Side chain by side chain: a minibinder for a DPANN nucleotidyltransferase domain

The target is a nucleotidyltransferase domain-containing protein from the DPANN group of archaea, and the sequence shown may be just one domain of it.

Target sequence: MDNKYKIINYLGKHPDNVYTMHELSKILNIPYASFYRTIESMKDLLNIIKIGKSKVIKLNGKNSIVKTHLILSSDEERKDYLKKQPIINKIYQELNTKDVVVLFGSYAKKNQTEKSDIDLIIINKEGNKSISFSKYEVLFKIKINPIFITKGEFKLMIKDSEENVGKQALYNNIILNNPEKFWGLVFNGV

The 66-residue minibinder starts as: SLEDKIRETERDVDAFQAALAGDSGKTRESARILPDNIDPEEKSERYLRQNLGVVQLRLSIYRAQQ

Modelled complex:
């Protein structure tokens, strides 16, 4: 995933955080000279504010093209992730739904063990149990934990001050289906 | 209807609470666990608590709409 997508994807997953340029460069492990050139090339997507001697960065939520870049960044992230994850790729290839489907938890953080469950959030209008994953549990001898939530519940969860599953899914995720709707909920729900 | 959604969500809360409390045979009377929805023998306490949190939030939202 290129540096522009790394930056915008990370900022989208942390919409309420504010970062200095040096902090973000270190978090993303991008050498500062390359980071700086990338920021200069994407200023229209950012609000850069000088606070004292530091510059802080956040996404320009008023720029409608930001959401388009977030969607593209999530697609690239998924493509890179699935090359190394054949079980998740099988699930992805066989999805036939309009629902938002998000991988989170240890698999999304890339710190899973053989005993780790696959954690999924499915977002739809009524929180319906619209998808069964039992065939993959049998086929691969794994546990899959799907959690079904409404669009409204997700919006409330990501704004809540207390820890919850919606925030967990926002901070560390691979979007398996409908990233356009996902990012619409994150940015239009604020 | 909103009343139907409230009743369904109340049943879901009861089912997850019973699964978490029941351990063993105590879930039988109060927890007619729907076959397609909940199987506590196959799911971790963490997963059950996560779902309980979701359905409790859903119920509070529906009740606020009355």

The site centers on a target strand that includes N145, P146, I147, F148 and I149. Around it lie a target helix bearing E153, L156 and M157, the acidic pair D117 and D119, and a stretch from K129 to S134. The binder meets this surface mainly with its third helix. All structures and outcomes here come from computational prediction, and none from an experiment. Each step makes its replacements in the running best and is judged against it.

What happens if we make Y47F and V54L together in the binder's third helix?

Result: Computed binding goes down sharply, and the variant cannot be placed reliably on the target. In the start, binder Y47 lies against target N145, P146 and I147 and hydrogen bonds to the P146 backbone, while binder V54 fits against target I149 and M157. Phenylalanine lacks the hydroxyl and leucine adds bulk, so either could be responsible. The start remains the running best.

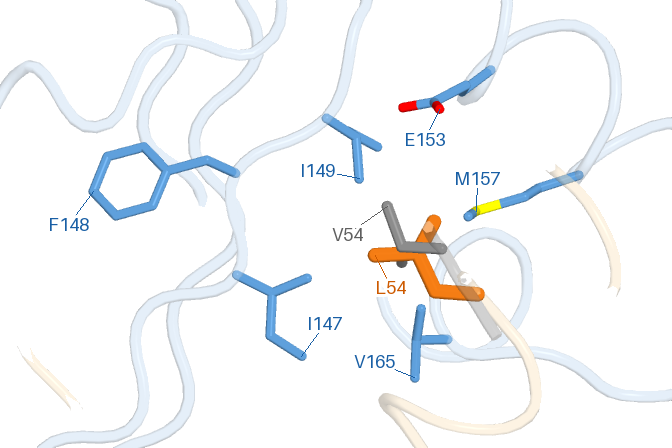
Binder V54L near target I147, F148, I149, E153, M157 and V165, with the old side chain gray, the new one orange and target residues blue. Dashes in these pictures mark polar contacts in a single prediction; the description keeps to bonds found in a majority of the models.

What does A18G do in the binder's first helix?

Result: The variant is predicted to bind more tightly and becomes the running best. Neither alanine nor glycine keeps a contact with the target here. Elsewhere, binder P35 settles against target F148, and binder K5 loses its salt bridge to target E126. The benefit is presumably indirect, perhaps a small shift in how the binder sits.

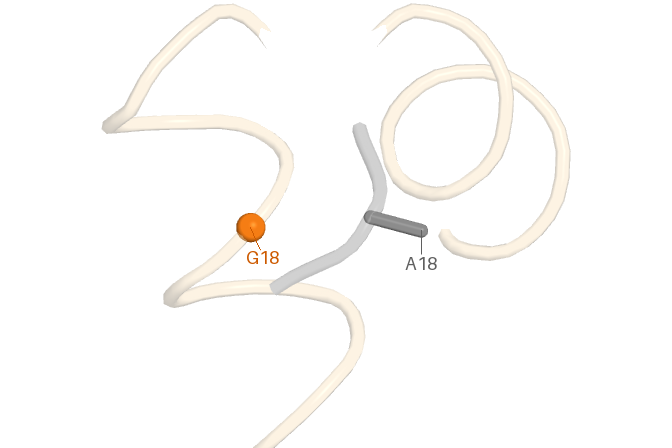
Binder A18G, with no target residue near enough to draw.

How does Y47L fare in the third helix?

Result: It is predicted to bind much more weakly, so tyrosine stays. No dependable bound arrangement emerges. Leucine is hydrophobic, but it has neither a flat ring to lay along target N145 to I147 nor a hydroxyl for the P146 backbone. Hydrophobic character alone appears insufficient here.

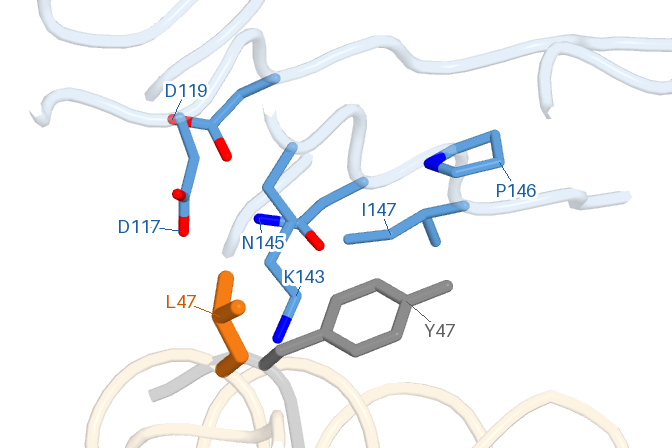
Binder Y47L with target D117, D119, K143, N145, P146 and I147.

What about T27R in the binder's second helix, together with V55F in its third?

Result: Computed binding goes up, and both replacements join A18G in the running best. One adds a positive charge and the other an aromatic ring, yet neither position engages the target consistently, before or after. The contacts do not explain the gain, and we cannot assign it to either replacement alone.

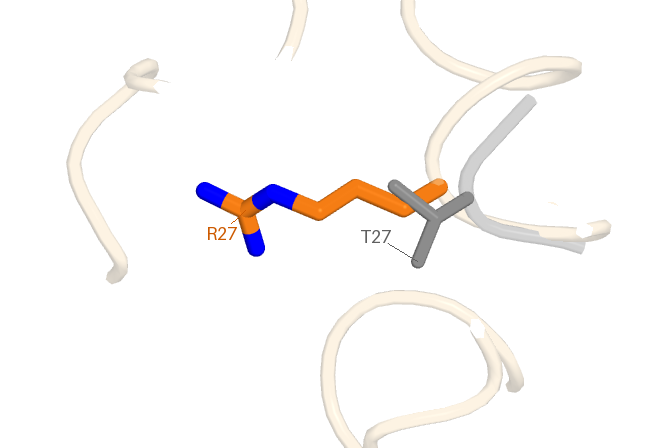
Binder T27R, with no target residue within drawing range.

Suppose we make R58L in the third helix. What follows?

Result: Computed binding falls steeply, and arginine is retained. Binder R58 hydrogen bonds to the backbone of target F148, and both rests against and forms a salt bridge with target E153. Leucine offers no charge or side-chain hydrogen bond donor, which probably explains why the variant finds no convincing position on the target.

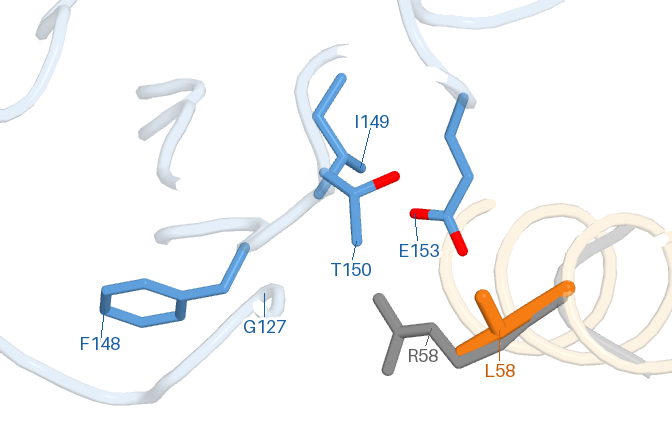
Binder R58L, overlaid on the earlier design's pose, with target G127, F148, I149, T150 and E153.

What comes of pairing L34A, in the loop after the second helix, with I61S in the third helix?

Result: The pair is predicted to bind far more weakly and is set aside. Binder L34 only grazes target K129, and alanine loses that touch. Binder I61 sits against target L156, which the small, polar serine hardly reaches. Binder I33 also loses its backbone hydrogen bond to target K129, and binder P35 leaves target K129 and F148, although the salt bridge from binder K5 to target E126 returns. Lost packing in the helix, the loop or both could account for the drop.

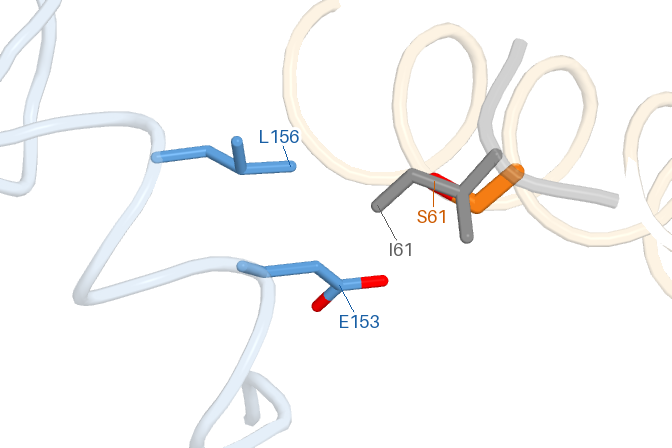
Binder I61S beside target E153 and L156.

Farther along that loop, how does S44R affect the design?

Result: Computed binding goes down by a wide margin, so serine stays. Binder S44 lightly touches target D117 and N145, whereas arginine holds no lasting contact. Target D117 gains a salt bridge with binder K43 and a hydrogen bond with binder Y47, but binder P35 comes away from target K129, P146 and F148. The long side chain may rearrange the loop, trading useful packing for polar contacts that do not compensate.

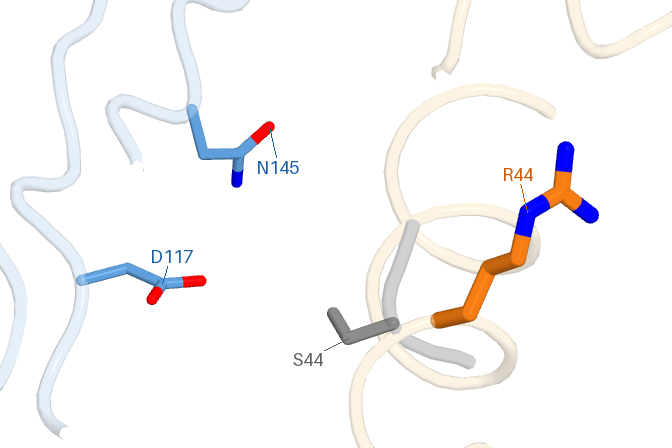
Binder S44R beside target D117 and N145.

And what does arginine do at another loop position, as I38R?

Result: Computed binding is about the same, and the running best is unchanged. Binder I38 merely brushes target E137. Arginine forms a salt bridge with it and hydrogen bonds to target N145 and the I144 backbone, while binder K5 again pairs with target E126. Polar groups must shed water to pair up, and that cost may cancel what the new bonds offer.

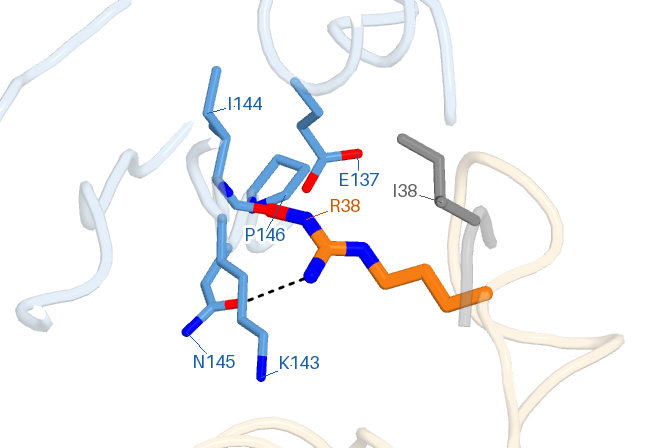
Binder I38R, with the old binder overlaid on the new pose, near target E137, K143, I144, N145 and P146.

What if we make I38V instead, along with E29A in the second helix?

Result: Predicted binding hardly moves, and neither replacement is kept. Binder position 29 has no stable target partner as glutamate or alanine, and valine gives up the faint touch of binder I38 on target E137. Together with the previous step, this suggests that position 38 tolerates quite different side chains.

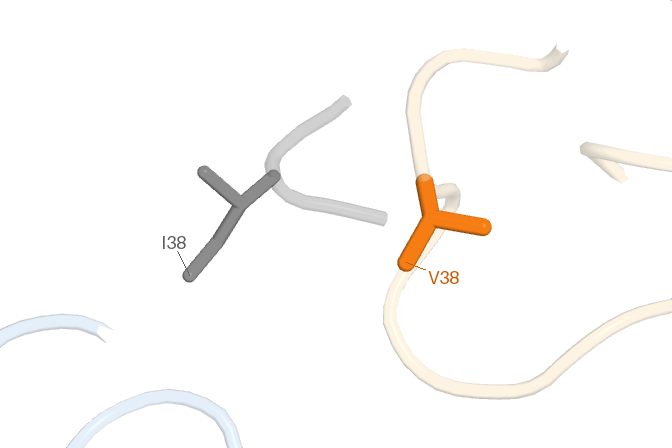
Binder I38V, with the old binder overlaid on the new pose and no target residue close enough to show.

How do Y47H and R58N perform together in the third helix?

Result: The variant is predicted to bind much more weakly and is dropped. Its placement on the target is uncertain. Histidine keeps a ring and asparagine can donate hydrogen bonds, but both are shorter than the residues they replace. They may fail to reach the backbones of target P146 and F148, and asparagine has no charge for target E153. This step cannot separate their effects.

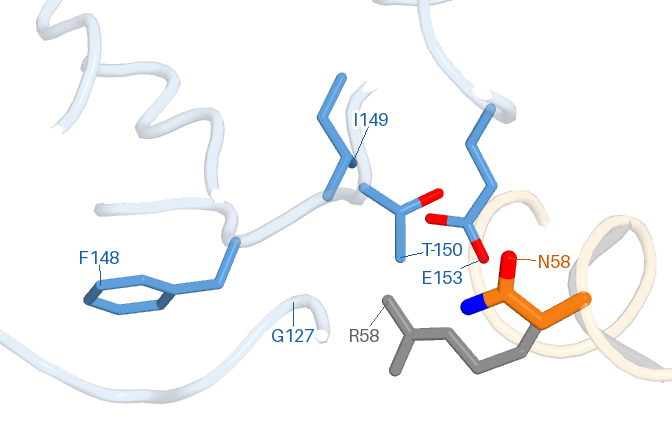
Binder R58N, overlaid on the earlier design's pose, with target G127, F148, I149, T150 and E153.

What happens when R58N comes with the loop replacement P35Q?

Result: Computed binding drops heavily, with no trustworthy complex, and the running best stands. Binder P35 normally nestles against target K129, P146 and F148, and glutamine exchanges its compact, rigid ring for a flexible polar chain. That may hurt, but R58L has shown that replacing the arginine can be enough by itself, so proline's share remains unknown.

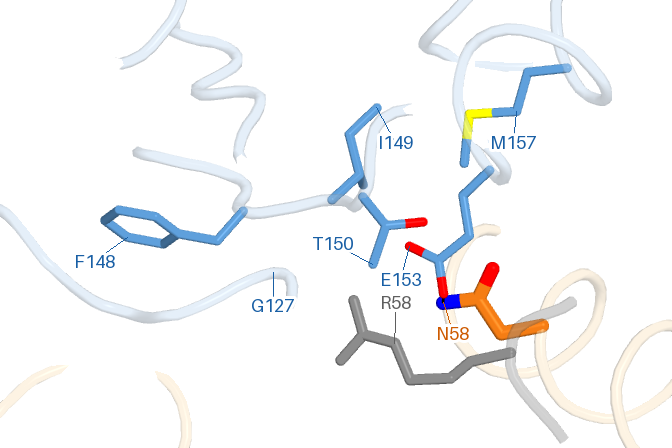
Binder R58N with target G127, F148, I149, T150, E153 and M157.

What is the effect of D36E, which lengthens an acidic side chain in the binder's loop?

Result: Computed binding stays roughly level, and aspartate remains. Binder D36 lies against target S132 and S134, hydrogen bonding to S132 and the F133 backbone. Glutamate only skims target S134 and E137. Since those bonds disappear at little cost, they seem to contribute little on balance.

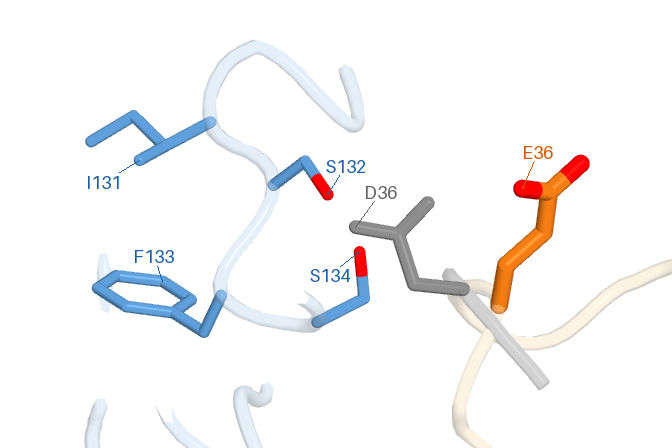
Binder D36E with target I131, S132, F133 and S134.

Where does K43I, in the same loop, take us?

Result: The design is predicted to bind more tightly, and K43I enters the running best. Binder K43 hydrogen bonds to the backbone of target I144 in the start, but by now scarcely meets that residue. Isoleucine makes no persistent target contact. Removing a charge or adding a branched side chain might favor a suitable loop shape, though the contacts themselves give no explanation.

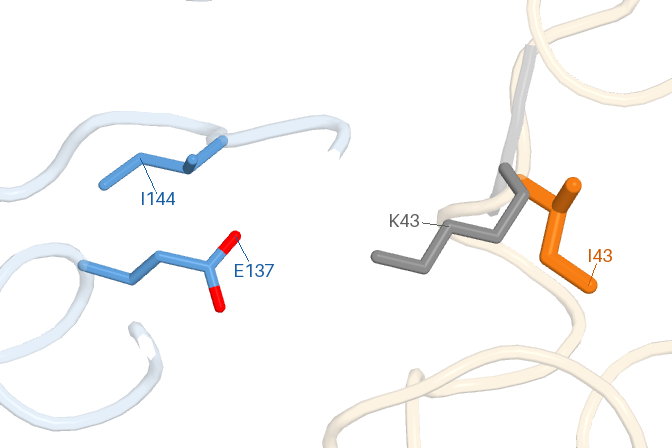
Binder K43I near target E137 and I144.

How does the loop respond to L34Q?

Result: Predicted binding is essentially unchanged, so leucine stays. Where binder L34 just grazes target K129, glutamine hydrogen bonds to the backbone of target I144 and leans on P146. The backbone hydrogen bond to target K129 passes from binder I33 to R32, binder P35 exchanges target P146 for S132, and binder D36 trades packing against target S132 for a hydrogen bond to S134. The gains and losses appear to balance.

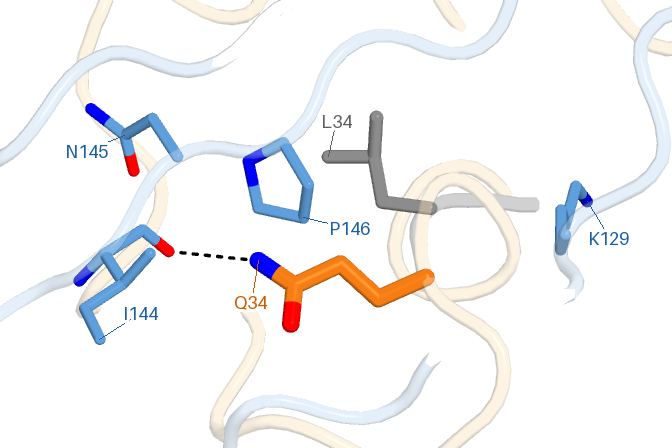
Binder L34Q with target K129, I144, N145 and P146.

What do we get from Y47S, which puts a hydroxyl on a short side chain in the third helix?

Result: Computed binding goes down greatly, and tyrosine is retained. Serine hydrogen bonds to target N145, but the ring's packing along target N145 to I147 and the bond to the P146 backbone are gone. Binder V54 also loses contact with target M157. New hydrogen bonds from binder S44 to target D117 and from binder Q50 to target N145 do not make up the difference. Taken with Y47L, this suggests that the site favors tyrosine's combination of broad surface and long polar reach.

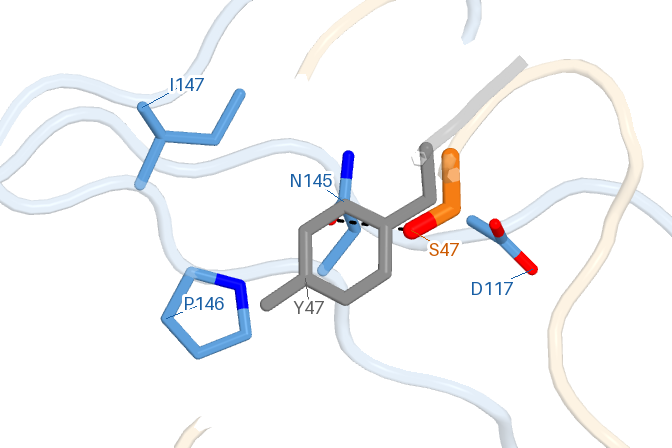
Binder Y47S with target D117, N145, P146 and I147.

What follows from E42G in the loop and Y62L in the third helix?

Result: Computed binding holds about steady, and neither replacement is carried forward. Binder E42 rests against target K143 and forms a salt bridge with it, while glycine makes a backbone hydrogen bond to the same residue. Binder position 62 has no regular target contact in either form. The salt bridge looks replaceable, although the two replacements could be offsetting each other.

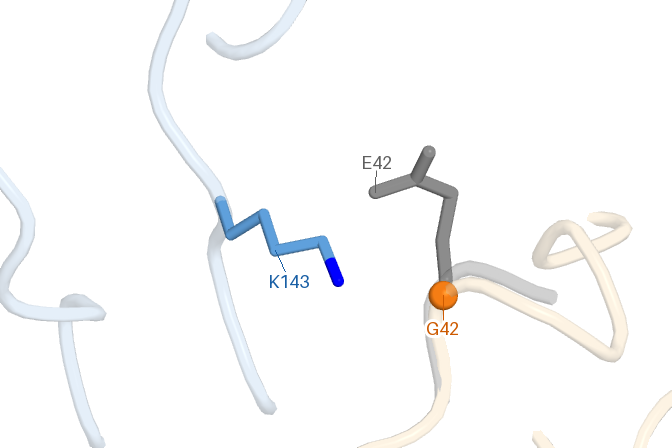
Binder E42G beside target K143.

The overall best carries A18G, T27R, K43I and V55F. It is predicted to bind far more tightly than the start, with a confidently modelled interface.

Its sequence is: SLEDKIRETERDVDAFQGALAGDSGKRRESARILPDNIDPEEISERYLRQNLGVFQLRLSIYRAQQ

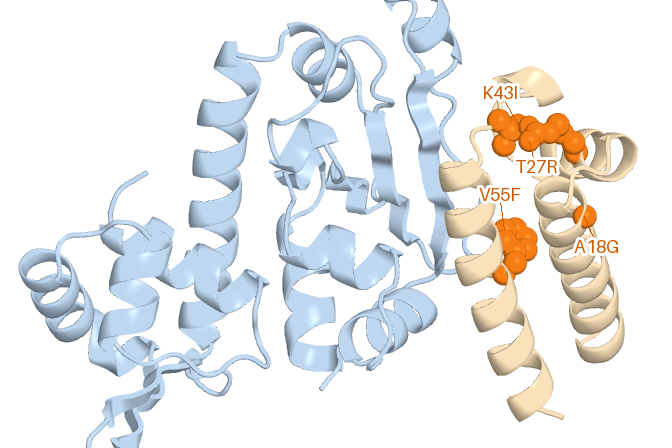
The whole final complex, with the target pale blue, the binder pale orange and the side chains that differ from the start as orange spheres.

What, then, does this target want from a binder? The predictions favor a helix that lies against the target strand and hydrogen bonds to its backbone. They favor tyrosine at binder position 47, covering target N145 to I147 and bonding to P146, and arginine at binder position 58, reaching both the backbone of target F148 and the charge of E153. Every variant that replaces either is predicted to bind far more weakly.

Around these anchors, the best design keeps hydrophobic binder V54, L57 and I61 against the patch formed by target I149, L156 and M157, with binder Q50 on target I147 and binder R46 paired with target D117 and D119. None of these binder positions is tested alone, although the pairs containing V54L and I61S fare badly.

In the binder's loop, the predictions favor a small serine over arginine at position 44 and isoleucine over lysine at 43. They also argue against pulling binder P35 away from target F148, a loss that accompanies large drops in computed binding. Binder positions 36 and 38 are more forgiving, and extra polar contacts from 34 or 38 bring no clear gain. The predicted improvements all come from new residues that hold no steady contact with the target, so the favored approach is to preserve the anchors and their packing while varying the scaffold around them.